# A nanobody against a Caulobacterales DUF1508 domain-containing protein

The target was a DUF1508 domain-containing protein from Caulobacterales.

Target sequence: MKPYIELKGASGAVYRYKLAENGEPGTTIAGNFVYVDAKGLVVFAGQANNLVDAKARWSEACARHGATCLYTRLNVSGASRADEYSDLVIALQPVMNQAD

Starting nanobody, numbered sequentially along the chain: EVQLVESGGGLVQPGRSLTLSCAASGFEIRLGSAGWYRQAPGKQRELVAAIFRDLTLYADSVKGRFTISRDNAKNSIYLQMNSLRPEDTALYYCALPVQAANAGIITSDDYWGQGTQVTVSS

All structures and outcomes here are computed predictions that have not been verified by measurement.

## CDR3 and the edge of the site

The first step changed the binder's isoleucine 106 to asparagine, and the predicted interface was about as good as the starting one. Ile106, in the CDR3 loop, had rested against the target's Lys8, whereas asparagine found no lasting partner. That contact apparently mattered little, and the starting design remained the running best.

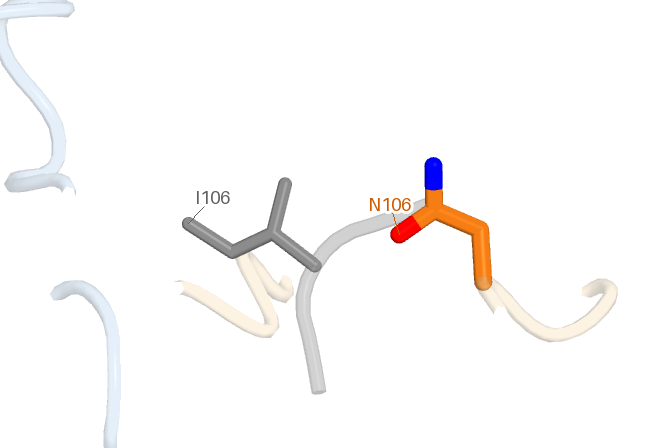
Isoleucine 106 (gray) to asparagine (orange), with the old binder laid onto the new pose and no target residue, otherwise blue, near enough to draw. Dashes in these pictures mark polar contacts in a single prediction; only those that persist from model to model count as bonds in the text.

With proline 97 changed to isoleucine, the binder was greatly improved in predicted binding. Pro97 had made no steady contact, but the Ile97 backbone hydrogen-bonded to the target's Gln93, while the binder's Gln99 stopped packing against target Leu92. Proline restricts the backbone and lacks an amide hydrogen, so replacing it may have freed CDR3 to make this bond. Ile97 was carried forward.

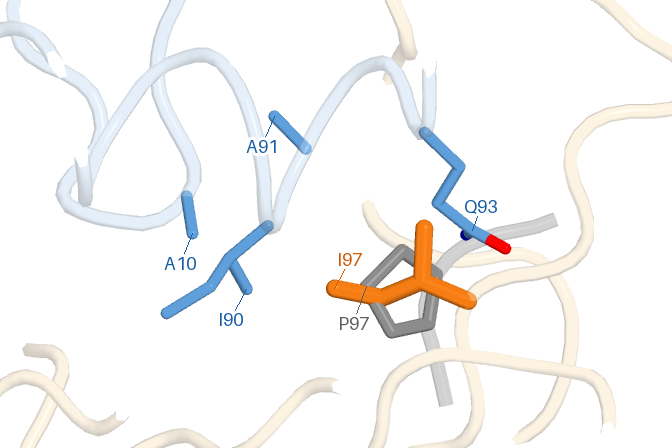
Proline 97 to isoleucine, with target Ala10, Ile90, Ala91 and Gln93.

## CDR2 on the target helix, and the neighbouring loops

The next step combined leucine 31 to asparagine in CDR1 with threonine 56 to serine and leucine 57 to asparagine in CDR2. Predicted binding moved sharply downward, and none was kept. Binder positions 31 and 56 only grazed the target before and after, while position 57 traded packing against the target's Asp87 for a hydrogen bond to it. Such a bond competes with water and may not repay lost packing, although no substitution could be blamed individually.

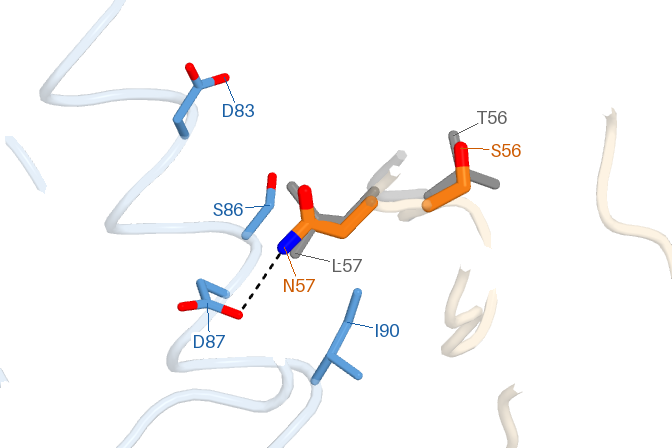
Leucine 57 to asparagine and threonine 56 to serine, with target Asp83, Ser86, Asp87 and Ile90.

With glycine 104 changed to serine, the binder was expected to bind about as well as the running best. Gly104, in CDR3, had only brushed the target's Glu6, Leu7 and Lys8, and serine made no stable contact. The binder's Asn102 shifted from target Leu41 to Gly40, seemingly an even trade. Glycine stayed.

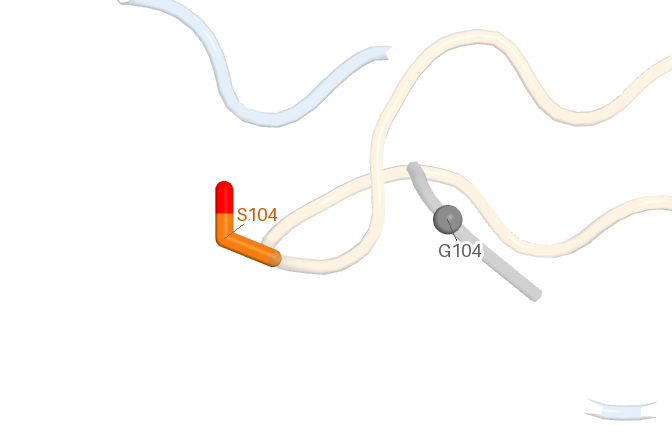
Glycine 104 to serine, with the old binder laid onto the new pose and no target residue in range.

Changing leucine 55 to aspartate, glycine 104 to serine and isoleucine 106 to glycine gave a predicted interface far worse than that of the running best. Leu55 had lain against Tyr85, Ser86 and Val89 on the target helix, which aspartate hardly reached. Gly106 gave up the packing that Ile106 now made on the target's Ala91 and Leu92. Losing two hydrophobic contacts plausibly explained the drop, and the set was discarded.

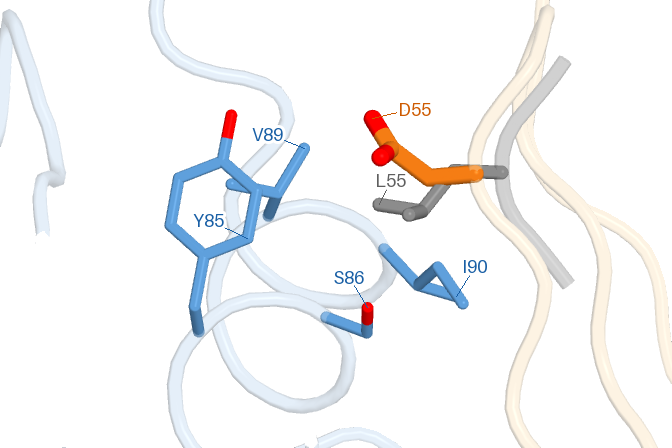
Leucine 55 to aspartate, with target Tyr85, Ser86, Val89 and Ile90.

Carrying leucine 55 to arginine alone, the binder was impaired in modelled binding. Arginine still lay against the target's Tyr85 and Ser86, and hydrogen-bonded to the latter, but lost Val89. This patch seemed to prefer a compact nonpolar group to a long charged one, and leucine stayed.

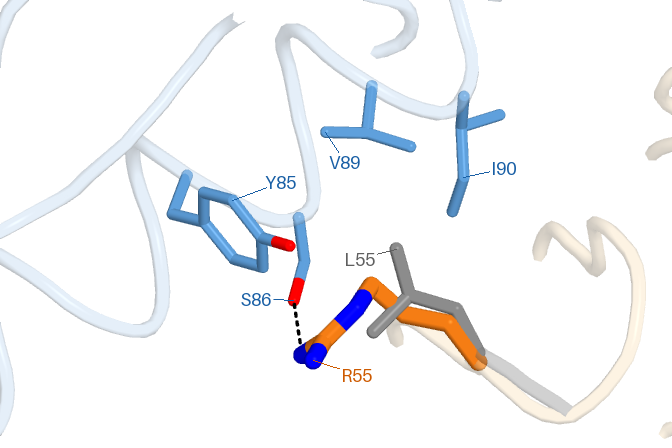
Leucine 55 to arginine, with target Tyr85, Ser86, Val89 and Ile90.

For leucine 55 to isoleucine, isoleucine 97 to asparagine and glycine 104 to tyrosine together, the predicted direction was steeply downward. Ile55 kept leucine's partners and added target Ile90, Asn97 kept the backbone bond to target Gln93 and added another hydrogen bond, and Tyr104 skimmed target Lys39 and Leu41. These contacts did not explain the loss. The running best stood.

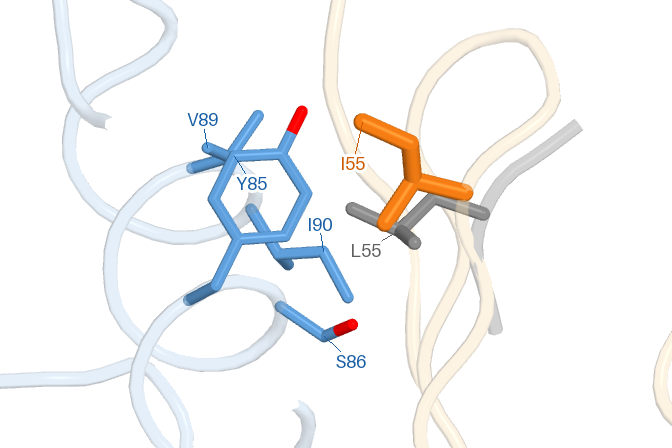
Leucine 55 to isoleucine, with target Tyr85, Ser86, Val89 and Ile90.

With leucine 55 changed to glycine, the binder was expected to bind far worse, and it could not be placed reliably on the target. Glycine removed the side chain that had covered the target's Tyr85, Ser86 and Val89, and may also have loosened CDR2. It was not kept.

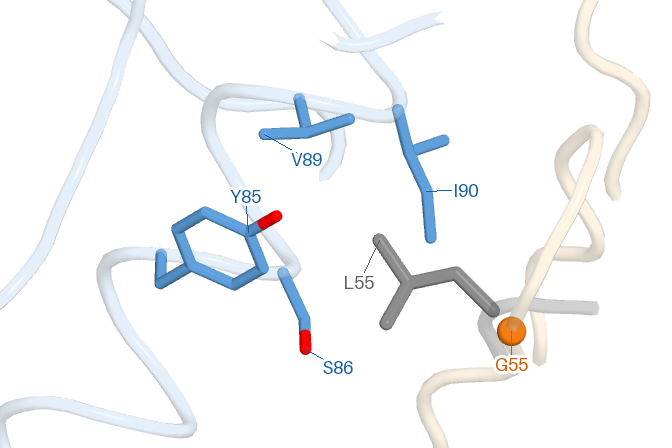
Leucine 55 to glycine, laid onto the earlier pose, with target Tyr85, Ser86, Val89 and Ile90.

## Around the target's Ala10 and Ile90

Changing aspartate 110 to tryptophan gave a predicted interface better than that of the running best. Asp110, in CDR3, had no steady partner, whereas tryptophan settled against Ala10 in a target loop. Its broad ring probably buried nonpolar surface that aspartate could not cover. The binder's Gln99 also gained a hydrogen bond to the backbone of target Leu92, while its Asn102 left target Leu41. Trp110 joined Ile97 in the running best.

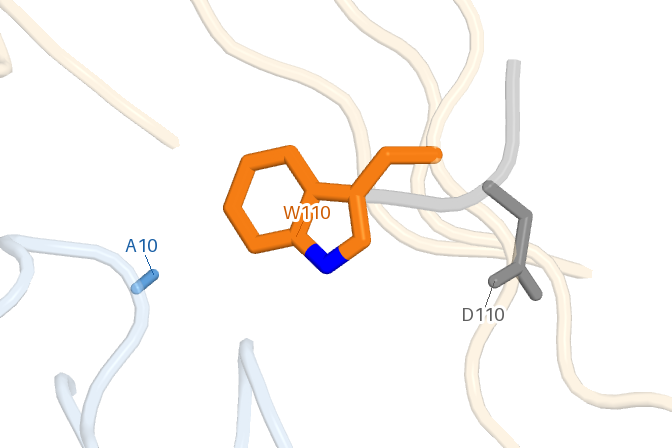
Aspartate 110 to tryptophan, with target Ala10.

Carrying leucine 57 to isoleucine, the binder was weakened in predicted binding. Both side chains touched the target's Ser86 and Asp87, but isoleucine reached Ile90 in place of Asp83. Isoleucine branches closer to the backbone, so shape probably mattered here beyond hydrophobicity. Leucine was retained.

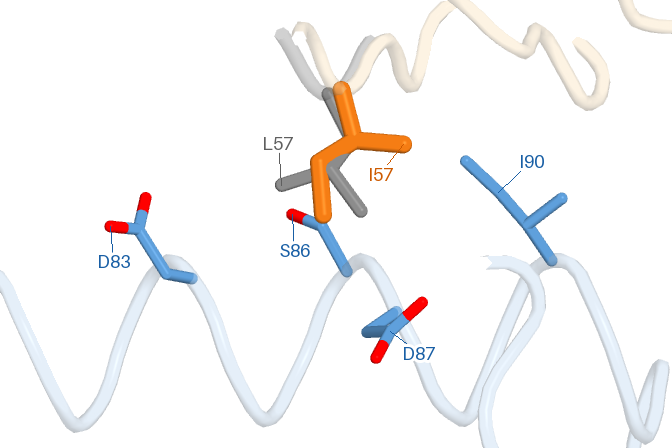
Leucine 57 to isoleucine, with target Asp83, Ser86, Asp87 and Ile90.

Changing serine 33 to glutamine sent predicted binding sharply downward. Ser33, in CDR1, had nestled against the target's Ile90 and hydrogen-bonded to both its backbone and Gln93. The variant had no dependable bound arrangement, suggesting that glutamine, though polar, was too long for this spot. Serine stayed.

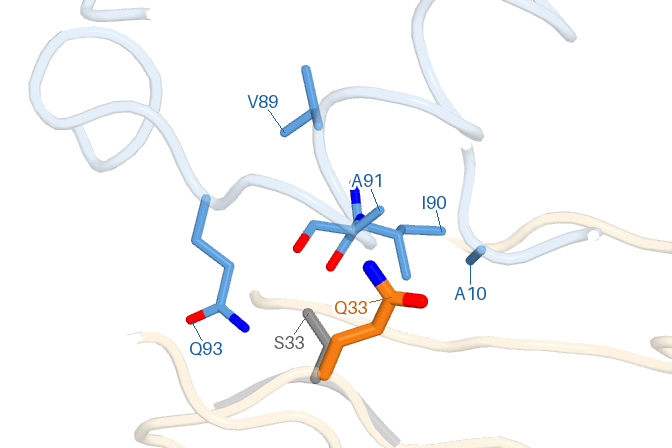
Serine 33 to glutamine, laid onto the earlier pose, with target Ala10, Val89, Ile90, Ala91 and Gln93.

With isoleucine 105 changed to serine, the binder was expected to bind much as before. Neither side chain held a contact from this CDR3 position, and a new hydrogen bond between binder Arg53 and target Gln98 brought no evident benefit. The running best was unchanged.

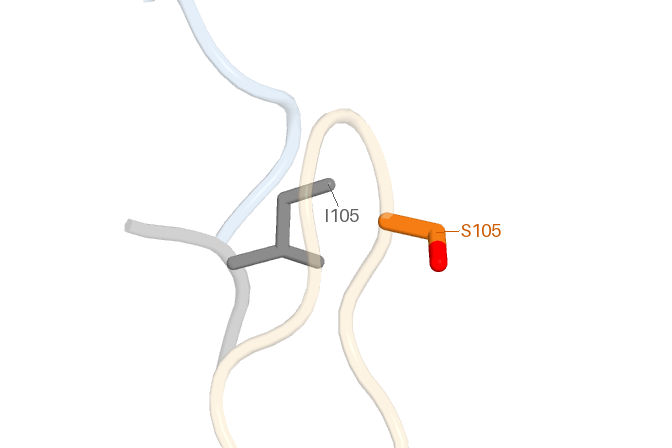
Isoleucine 105 to serine, with the old binder laid onto the new pose and no target residue in range.

Changing serine 33 to phenylalanine made the predicted interface far worse than that of the running best. Again the binder's placement was uncertain. The bulky ring could not reproduce serine's hydrogen bonds and probably crowded the target's Ile90. It was discarded.

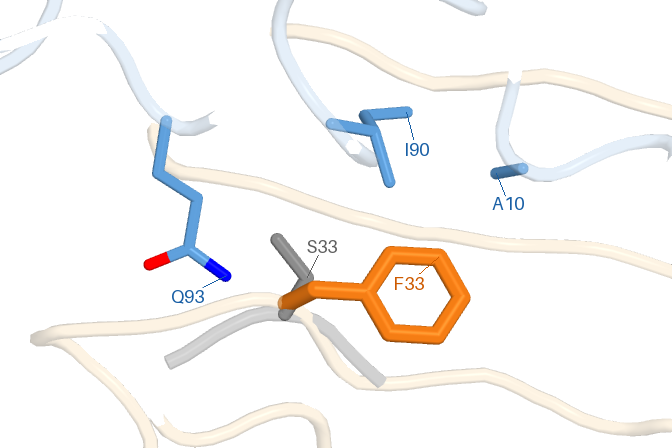
Serine 33 to phenylalanine, with target Ala10, Ile90 and Gln93.

## Binder positions 52 and 55, with CDR3

Carrying phenylalanine 52 to leucine, leucine 55 to asparagine and serine 108 to proline, the binder was greatly impaired in predicted binding and sat differently on the target. Phe52 had covered the target's Val89, Ile90, Gln93 and Gln98, while Leu52 met Ser86, Asp87 and Ile90. Asn55 lost hold of the helix, and Pro108 lacked serine's hydrogen bond to the backbone of target Ala91. Any of these could have contributed, and none was kept.

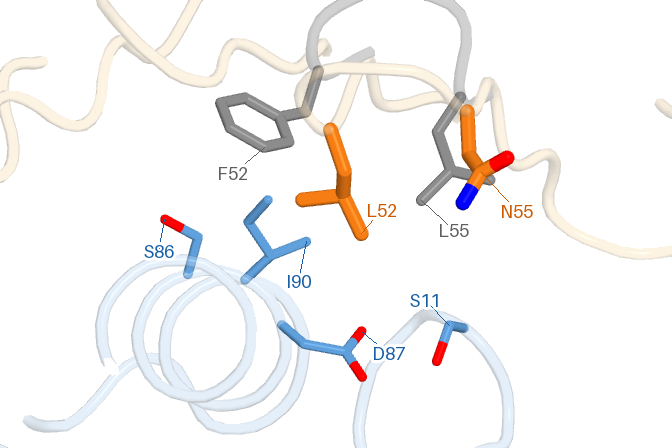
Phenylalanine 52 to leucine and leucine 55 to asparagine, with the old binder laid onto the new pose beside target Ser11, Ser86, Asp87 and Ile90.

For phenylalanine 52 to tyrosine, leucine 55 to valine and isoleucine 106 to asparagine together, the predicted direction was upward. Tyr52 retained the target's Val89, Ile90 and Gln93, Val55 rested on its Ser86 and Ile90, and the backbone of binder Thr56 gained a hydrogen bond to that serine.

Ile106 had by now been leaning on target Leu41. Asn106 instead touched the target's Leu7, Leu41 and Val42 and hydrogen-bonded to the backbone of Gly40 and Val42, a role well suited to an amide. The binder's Ile105 also came against target Gly40 and Leu41. Asn106 had made no such contacts in the first step, so they apparently depended on the surrounding sequence. All three substitutions were carried forward.

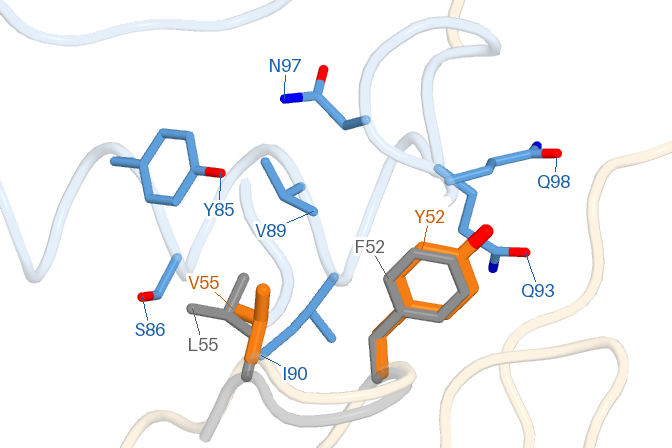
Phenylalanine 52 to tyrosine and leucine 55 to valine, with target residues including Ser86, Val89, Ile90 and Gln93.

With valine 55 changed back to leucine, the binder was expected to bind about equally well. Leucine touched the target's Tyr85 and Val89 instead of Ser86 and Ile90, and the bond from binder Thr56 disappeared. Either branched nonpolar residue seemed adequate, and valine stayed.

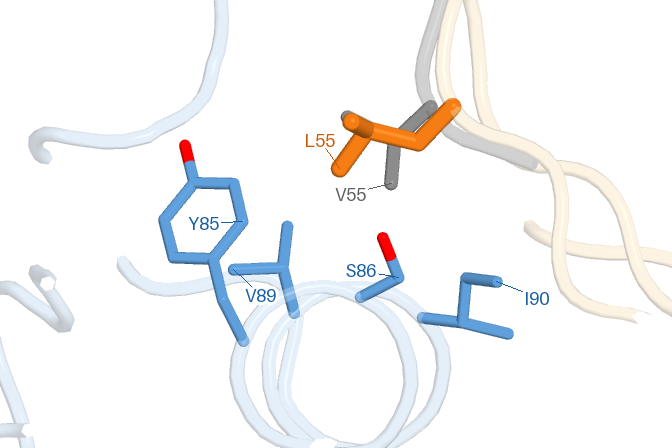
Valine 55 to leucine, with target Tyr85, Ser86, Val89 and Ile90.

Changing tyrosine 52 to leucine left the predicted interface roughly level with that of the running best. Leucine covered the same target residues, Val89, Ile90 and Gln93, so an aromatic ring appeared unnecessary. Tyrosine stayed. This tolerance at binder positions 52 and 55 hinted that Asn106 contributed to the earlier gain, although no step isolated it in that setting.

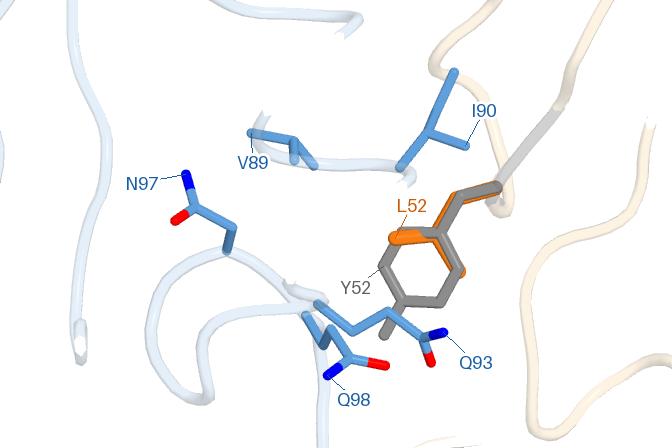
Tyrosine 52 to leucine, with target Val89, Ile90, Gln93, Asn97 and Gln98.

## The whole interface

The best design overall carried Tyr52, Val55, Ile97, Asn106 and Trp110. It had a confidently modelled interface and was predicted to bind far better than the start.

Final sequence: EVQLVESGGGLVQPGRSLTLSCAASGFEIRLGSAGWYRQAPGKQRELVAAIYRDVTLYADSVKGRFTISRDNAKNSIYLQMNSLRPEDTALYYCALIVQAANAGINTSDWYWGQGTQVTVSS

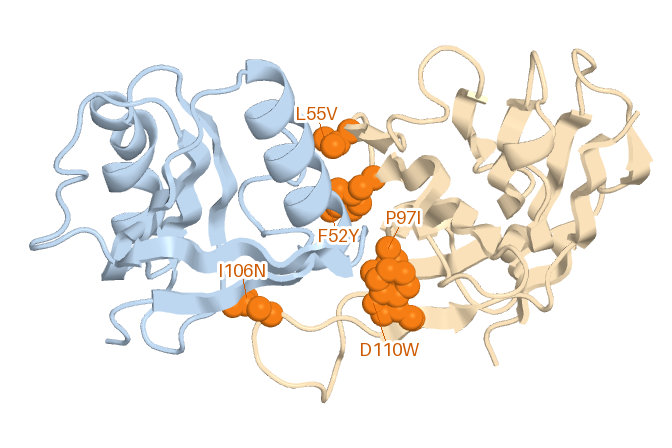
The final complex, with the target pale blue, the binder pale orange and side chains differing from the start as orange spheres.

The predictions favored a binder that fitted closely around the target's Ile90 and Gln93. On the binder, that meant a small hydrogen-bonding serine at 33, an aromatic residue or leucine at 52, valine or leucine at 55, and leucine at 57. In CDR3 they favored isoleucine over proline at 97, tryptophan at 110 against target Ala10 and, alongside the CDR2 changes, asparagine at 106 facing the target backbone at Gly40 and Val42. They argued against larger side chains at binder position 33, glycine or charged residues at 55, and trading packing on the helix for a polar contact.